# Antibody variants against a P-type ATPase

The target was a transporting P-type ATPase (HAD superfamily, subfamily IC) from Alcaligenaceae.

Target sequence: MQIGVLKLAGLETEQCAATLAGALKAINGVNAVEVSFKNSKATVSFNEDQVSSQRLQVAVEDAGYQIAKPVHGEDGACCGGCGG

Starting Fv, with heavy (HC) and light (LC) chains each numbered sequentially: VH: EVQLVESGGGLVQPGGSLRLSCAASGFTFSIGRMNWVRQAPGKGLEWVGEIRTKANSYTTHYAESVKGRFTISRDDSKNSLYLQMNSLKTEDTAVYYCARLPRLKFKDDSGKPLGSPWGQGTTVTVSS VL: DIVMTQTPLSLSVTPGQPASISCKSSQSLLYLNNFYFLNWVLQKPGQSPQRLIYEASLRDSGVPDRFSGSGSGTDFTLKISRVEAEDVGVYYCMQNKELYTFGQGTKLEIK

Here is the predicted structure of the unmutated complex.
Amino acid sequence: MQIGVLKLAGLETEQCAATLAGALKAINGVNAVEVSFKNSKATVSFNEDQVSSQRLQVAVEDAGYQIAKPVHGEDGACCGGCGG
Amino acid sequence: EVQLVESGGGLVQPGGSLRLSCAASGFTFSIGRMNWVRQAPGKGLEWVGEIRTKANSYTTHYAESVKGRFTISRDDSKNSLYLQMNSLKTEDTAVYYCARLPRLKFKDDSGKPLGSPWGQGTTVTVSS
Amino acid sequence: DIVMTQTPLSLSVTPGQPASISCKSSQSLLYLNNFYFLNWVLQKPGQSPQRLIYEASLRDSGVPDRFSGSGSGTDFTLKISRVEAEDVGVYYCMQNKELYTFGQGTKLEIK
């Protein structure tokens, strides 16, 4: 059991955060997900025998968002529109 | 429990139109990209196109062979995927599959591994 | 476009013997540091396709451990350690790094 923290770009609403949380939780081997709209990050509890932090990054990108690069802040670019 | 069921195939003349449907059940449809893949008689698998999720503004992408003629859409409230085919050609004759082609391993509604589900296919024949 | 090339296109194997199928991509399928967007799909006679392998080497649930995938970059291999009669069908590699492309398929038969 590991905890992964993914810094996100392009979360524009609470609904975007909720949608991403649902997508991450659907991954086999993911136990718990918290997506913070305010802090632009996802905290994921997962079974490392079935999922890795790199695979979680793929899932974020598949959902239409980007992983923020290791810089002073967010990437600032939104990968997808979340109008809800 | 997990199902993808295509419908709407049939015989159509060149230049005609046809609309395919795919009904999904047993997994969370709205959070996954969906694809159409076709197989001409005696030939291999050919990707036709994808539609992404609401979070990605339902963006679509198409194979060059169908771009401009085919349109993919989805209705998440009905767990349904669609393929509108216009200006059909004889080379469009194929079995059309709806499929999920994920890069990861997902769960179904029962919490079991979902895998990469495919429907049984629907046959489109374009001939004079 | 990423082109996927399979060899051989046809394979005839005595039951209990190994089989090996090669797949080459025109571009690297590496994503990030360790993630390969290479899949193996089997279509048994009269059936819909089914995924066997994802991420080049990971088996989907229910796939027997006699199936193994390996490779990196542009060169990938599917191996069947002991072919059984139920393994008959057409095997496709498929990349899902940039959209989706299937190889031509390899027909596996029992002799």

Every structure and every effect on binding was predicted by computer rather than measured.

## HC Phe106Leu and LC Tyr31Trp

HC Phe106 rested against target Ala26 and Ile27; LC Tyr31 touched target Val58 and hydrogen-bonded to Glu61. Predicted binding scarcely changed, so the starting design remained the baseline. Leucine kept the same partners, while tryptophan traded target Glu61 for Gln54 and Gln57, perhaps an even exchange.

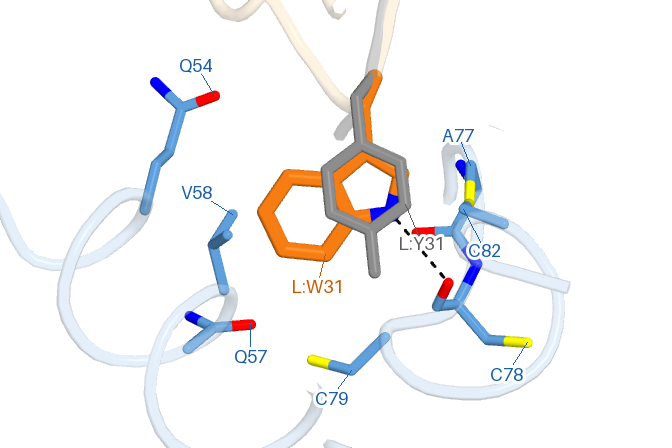
LC Tyr31Trp (old side chain gray, new orange) beside target Gln54, Gln57 and Val58 (blue). Each close-up shows one of several predicted models, with close polar atoms joined by dashes; the text counts only contacts that most of the models share.

## HC Lys105Gln and LC Phe37Met

HC Lys105 shared a backbone hydrogen bond with target Asn28, and LC Phe37 touched target Val58. The mutant was predicted to be neutral and was not kept. Methionine lost its contact, but glutamine preserved the bond, which required no particular side chain.

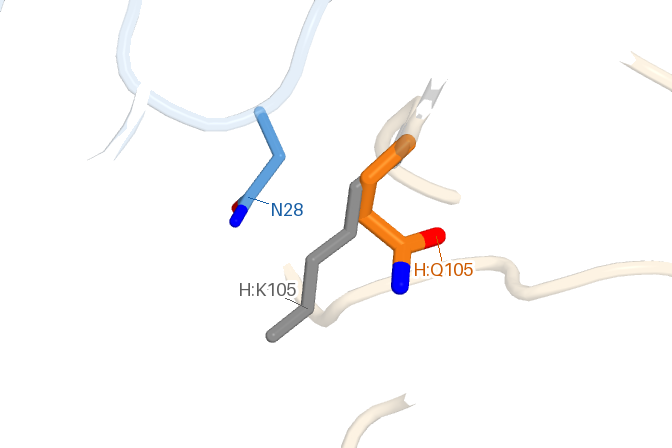
HC Lys105Gln beside target Asn28.

## HC Arg33Tyr and HC Ala55Tyr

HC Arg33 formed a salt bridge with target Asp62, and HC Ala55 touched target Tyr65. A large predicted loss ruled this mutant out. The model could not place it reliably, so crowding by the new rings was only a possible explanation.

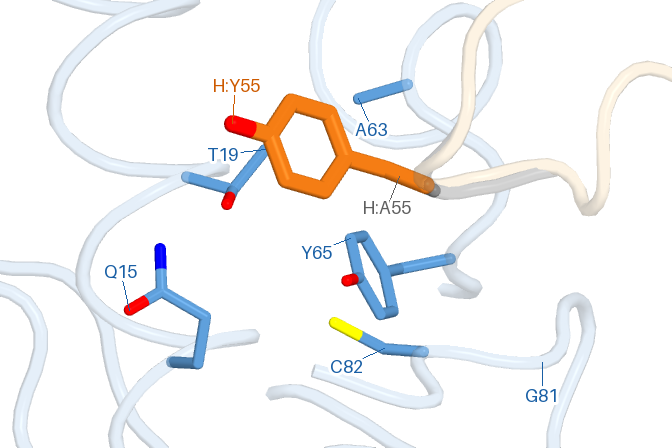
HC Ala55Tyr overlaid on the baseline pose, near target Thr19, Ala63 and Tyr65.

## HC Ala55Met and LC Glu55Trp

HC Ala55 met target Tyr65, while LC Glu55 formed a salt bridge with target Arg55. The edits were expected neither to help nor to hurt, and the baseline stood. Methionine reached target Thr19 and Ala63. Tryptophan lay against target Arg55 and Val58, possibly making up for the lost bridge.

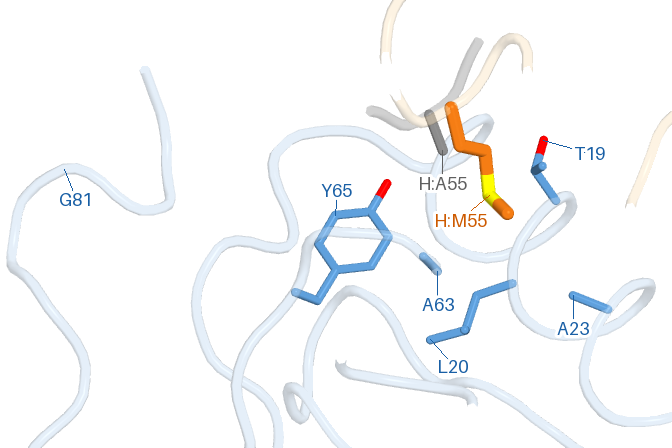
HC Ala55Met near target Thr19, Ala63 and Tyr65.

## HC Ser57Lys and LC Glu55Leu

HC Ser57 had no lasting target contact; LC Glu55 paired with target Arg55. This mutant was predicted to weaken binding greatly and was dropped. No dependable pose emerged. Leucine may have failed to replace the salt bridge as tryptophan could, or the new lysine may have interfered.

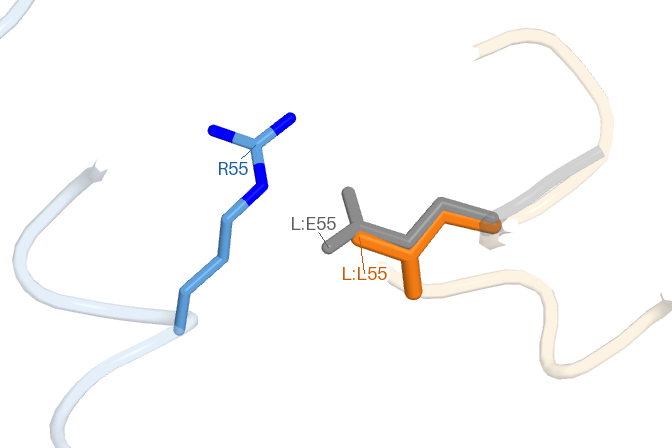
LC Glu55Leu overlaid on the baseline pose, beside target Arg55.

## HC Arg33His and HC Phe106Tyr

HC Arg33 paired with target Asp62, and HC Phe106 covered target Ala26 and Ile27. A predicted gain made this mutant the baseline. Histidine hydrogen-bonded to the backbone of target Asp62, tyrosine retained the ring's contacts, and LC Asn34 gained a hydrogen bond to target Gln54. These bonds may have outweighed the lost salt bridge, though neither edit was tested alone.

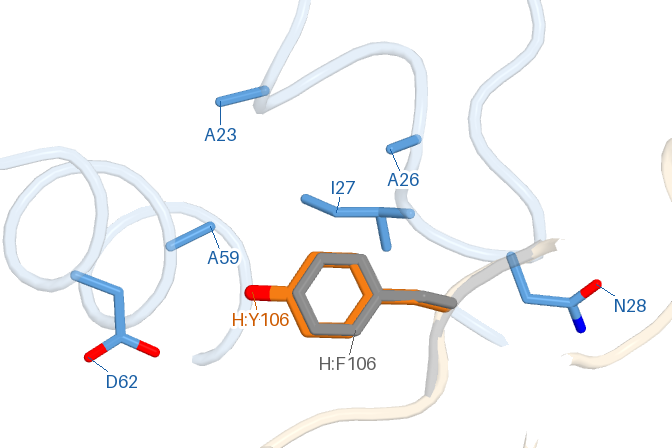
HC Phe106Tyr beside target Ala26 and Ile27.

## HC Lys107Ser and LC Glu55Arg

HC Lys107 hydrogen-bonded to the target backbone at Lys25, Ala26 and Val30, around a helix end; LC Glu55 paired with target Arg55. The pair was expected to hurt severely and was discarded. Without a reliable pose, the reasons were conjectural: serine lacked lysine's reach and charge, and arginine could have repelled target Arg55.

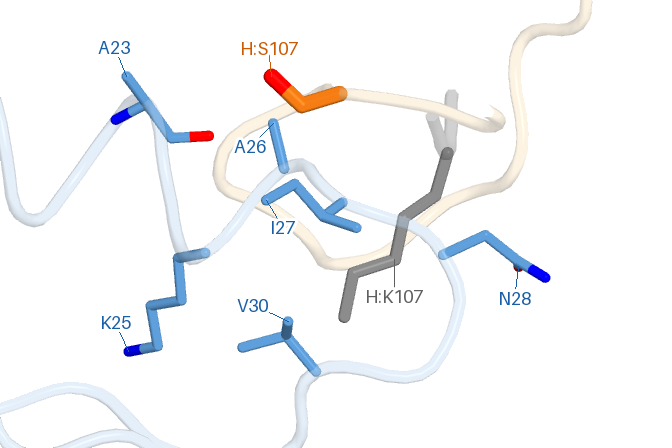
HC Lys107Ser overlaid on the baseline pose, near target Lys25, Ala26 and Val30.

## HC Leu104Tyr and HC Lys105Pro

HC Leu104 nestled against a target helix at Arg55, Val58 and Ala59, while HC Lys105 bonded to target Asn28. Binding was predicted to weaken, so the baseline stayed. Tyrosine exchanged target Val58 for Ile27; proline kept the backbone bond but lost its packing. A bulkier side chain or stiffer loop may have spoiled the fit.

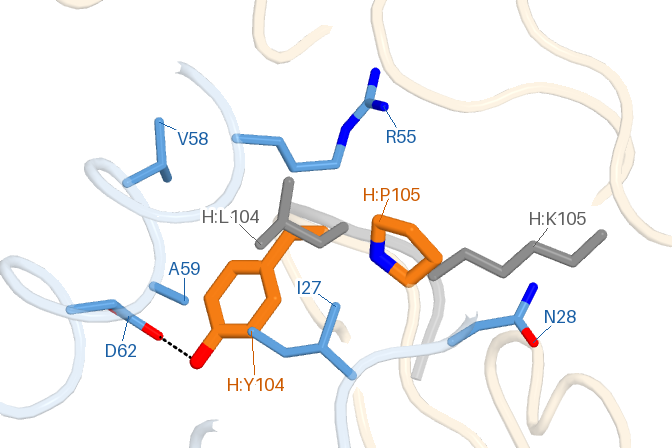
HC Leu104Tyr and Lys105Pro near target Ile27, Asn28, Arg55 and Val58.

## LC Phe35Glu and LC Phe37Ile

Both phenylalanines touched target Val58, and LC Phe35 also met target Arg55. The predicted loss was large, and neither edit was kept. Glutamate formed a salt bridge with target Arg55, but both positions left target Val58, and nearby hydrogen bonds to target Gln54 disappeared. The charge pair apparently could not compensate.

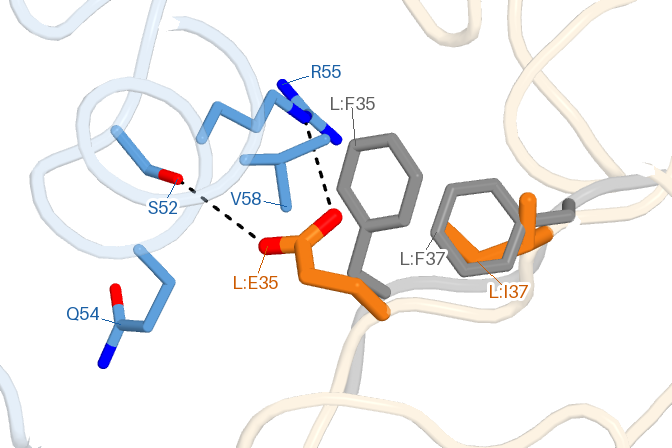
LC Phe35Glu and Phe37Ile near target Gln54, Arg55 and Val58.

## HC Pro102Asn and LC Asn34Glu

HC Pro102 made no persistent target contact, whereas LC Asn34 hydrogen-bonded to target Gln54. Predicted to strengthen binding, this mutant became the baseline. HC Asn102 found no partner, LC Glu34 touched target Gln54 without those bonds, and LC Leu32 shifted to target Gln57. The contacts did not explain the gain.

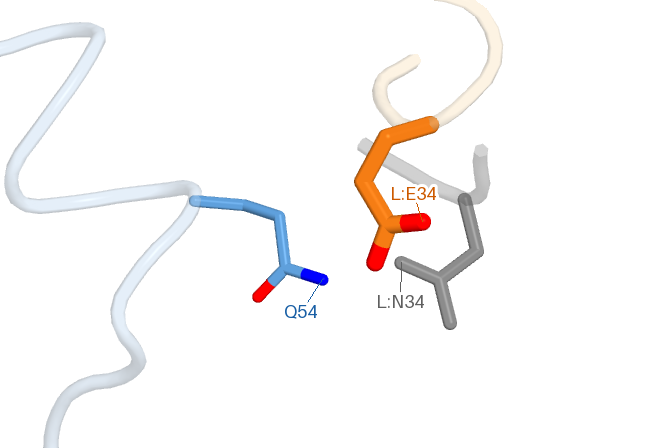
LC Asn34Glu beside target Gln54.

## HC Arg103Asn and HC Lys105Arg

HC Arg103 formed a salt bridge with target Asp62, and HC Lys105 bonded to target Asn28. A steep predicted loss left the baseline in place. The pose shifted, with asparagine only grazing target Asp62 and the new arginine near target Arg55. Lost attraction and added repulsion may both have contributed.

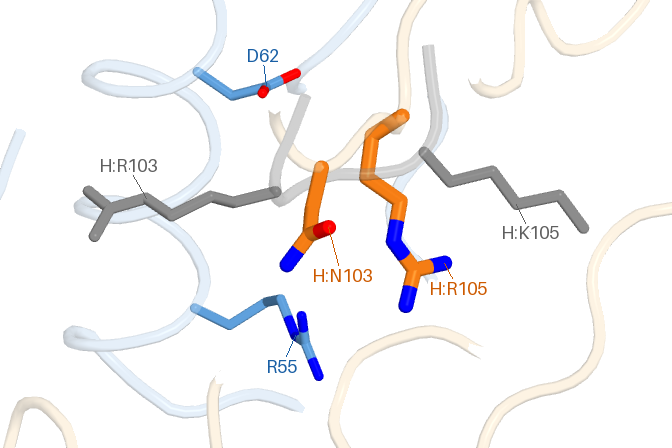
HC Arg103Asn and Lys105Arg near target Arg55 and Asp62, with the baseline overlaid on the mutant's pose.

## HC Gly32Phe and HC Leu114Asp

Neither original residue consistently touched the target. Together the edits were expected to help, and both entered the baseline. Phenylalanine just brushed target Ala26, aspartate had no partner, and HC Lys54 gained packing against target Gly83. The benefit may have been indirect, through loop shape.

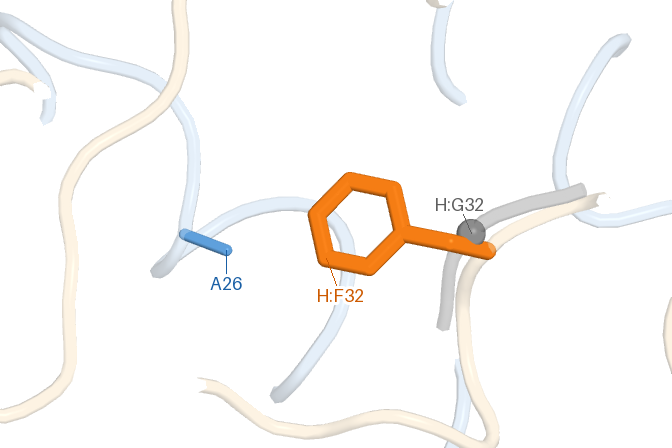
HC Gly32Phe beside target Ala26.

## HC Pro113Val and LC Glu34Asp

HC Pro113 leaned on target Asn28, and LC Glu34 on target Gln54. The result was a predicted loss, and the mutant was set aside. Valine kept its contact and aspartate hydrogen-bonded to target Gln54, while packing elsewhere was both gained and lost. No clear cause emerged.

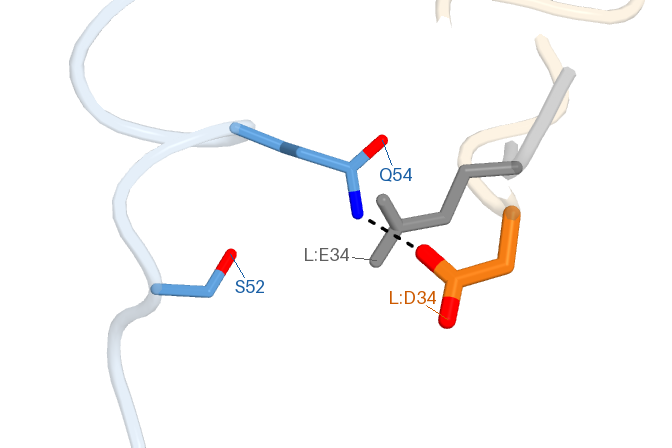
LC Glu34Asp near target Ser52 and Gln54.

## HC Lys54Tyr and HC Ala55Leu

HC Lys54 touched target Cys82 and bonded to the backbone of Gly83; HC Ala55 met target Tyr65. Predicted binding stayed about level, and the baseline was retained. Tyrosine lost lysine's contacts, but leucine added target Cys16, Thr19, Leu20 and Ala63, plausibly offsetting that loss.

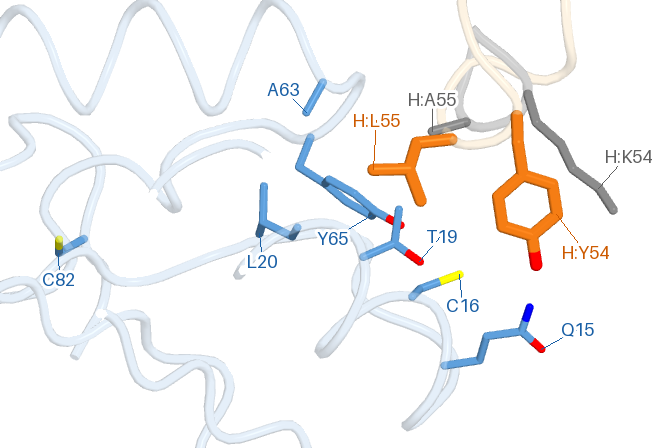
HC Lys54Tyr and Ala55Leu near target Cys16, Thr19, Leu20 and Tyr65.

## HC Lys105Glu and HC Asp114Thr

HC Lys105 bonded to target Asn28, while HC Asp114 lacked a regular partner. No appreciable change was predicted, so neither edit was adopted. Threonine also found no partner. Glutamate kept the backbone bond and packing, suggesting that positive charge was dispensable there.

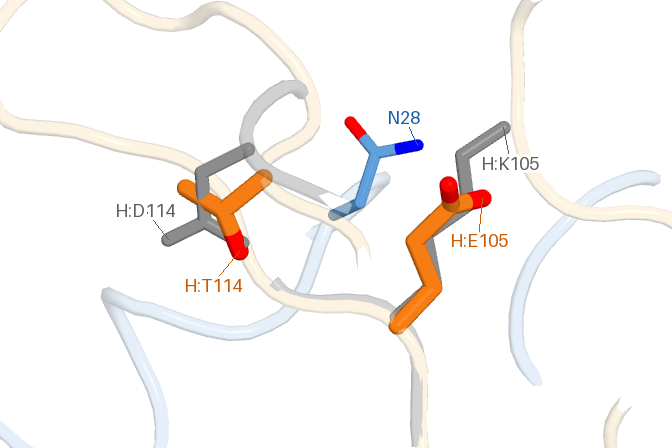
HC Lys105Glu and Asp114Thr with target Asn28.

## What the predictions favored

The best design combined HC Gly32Phe, Arg33His, Pro102Asn, Phe106Tyr and Leu114Asp with LC Asn34Glu. It had a confidently modelled interface and a large predicted gain over the start.

Final sequence: VH: EVQLVESGGGLVQPGGSLRLSCAASGFTFSIFHMNWVRQAPGKGLEWVGEIRTKANSYTTHYAESVKGRFTISRDDSKNSLYLQMNSLKTEDTAVYYCARLNRLKYKDDSGKPDGSPWGQGTTVTVSS VL: DIVMTQTPLSLSVTPGQPASISCKSSQSLLYLNEFYFLNWVLQKPGQSPQRLIYEASLRDSGVPDRFSGSGSGTDFTLKISRVEAEDVGVYYCMQNKELYTFGQGTKLEIK

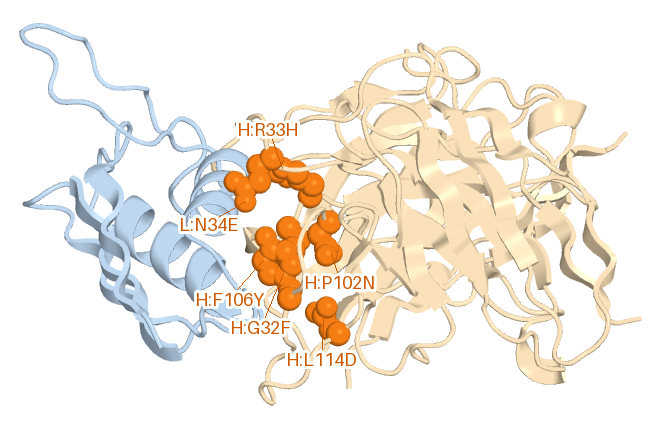
The final complex, with the target pale blue, the binder pale orange and the changed side chains as orange spheres.

The predictions favored hydrophobic cover around target Val58, from HC Leu104 and aromatic rings at LC 31, 35 and 37. Complementary charges flanked it, with HC Arg103 facing target Asp62 and LC Glu55 facing target Arg55, although tryptophan was tolerated at LC 55. HC Tyr106 covered target Ala26 and Ile27, while HC His33 and the long, positive HC Lys107 hydrogen-bonded to the target backbone. HC 105 accepted lysine, glutamine or glutamate, and HC 55 accepted alanine, methionine or leucine.

Because edits came in pairs, individual blame remained uncertain. Still, the predictions argued against stripping the rings from LC 35 and 37, shortening HC Arg103 or Lys107, putting tyrosine and proline at HC 104 and 105, or bringing positive charge near target Arg55.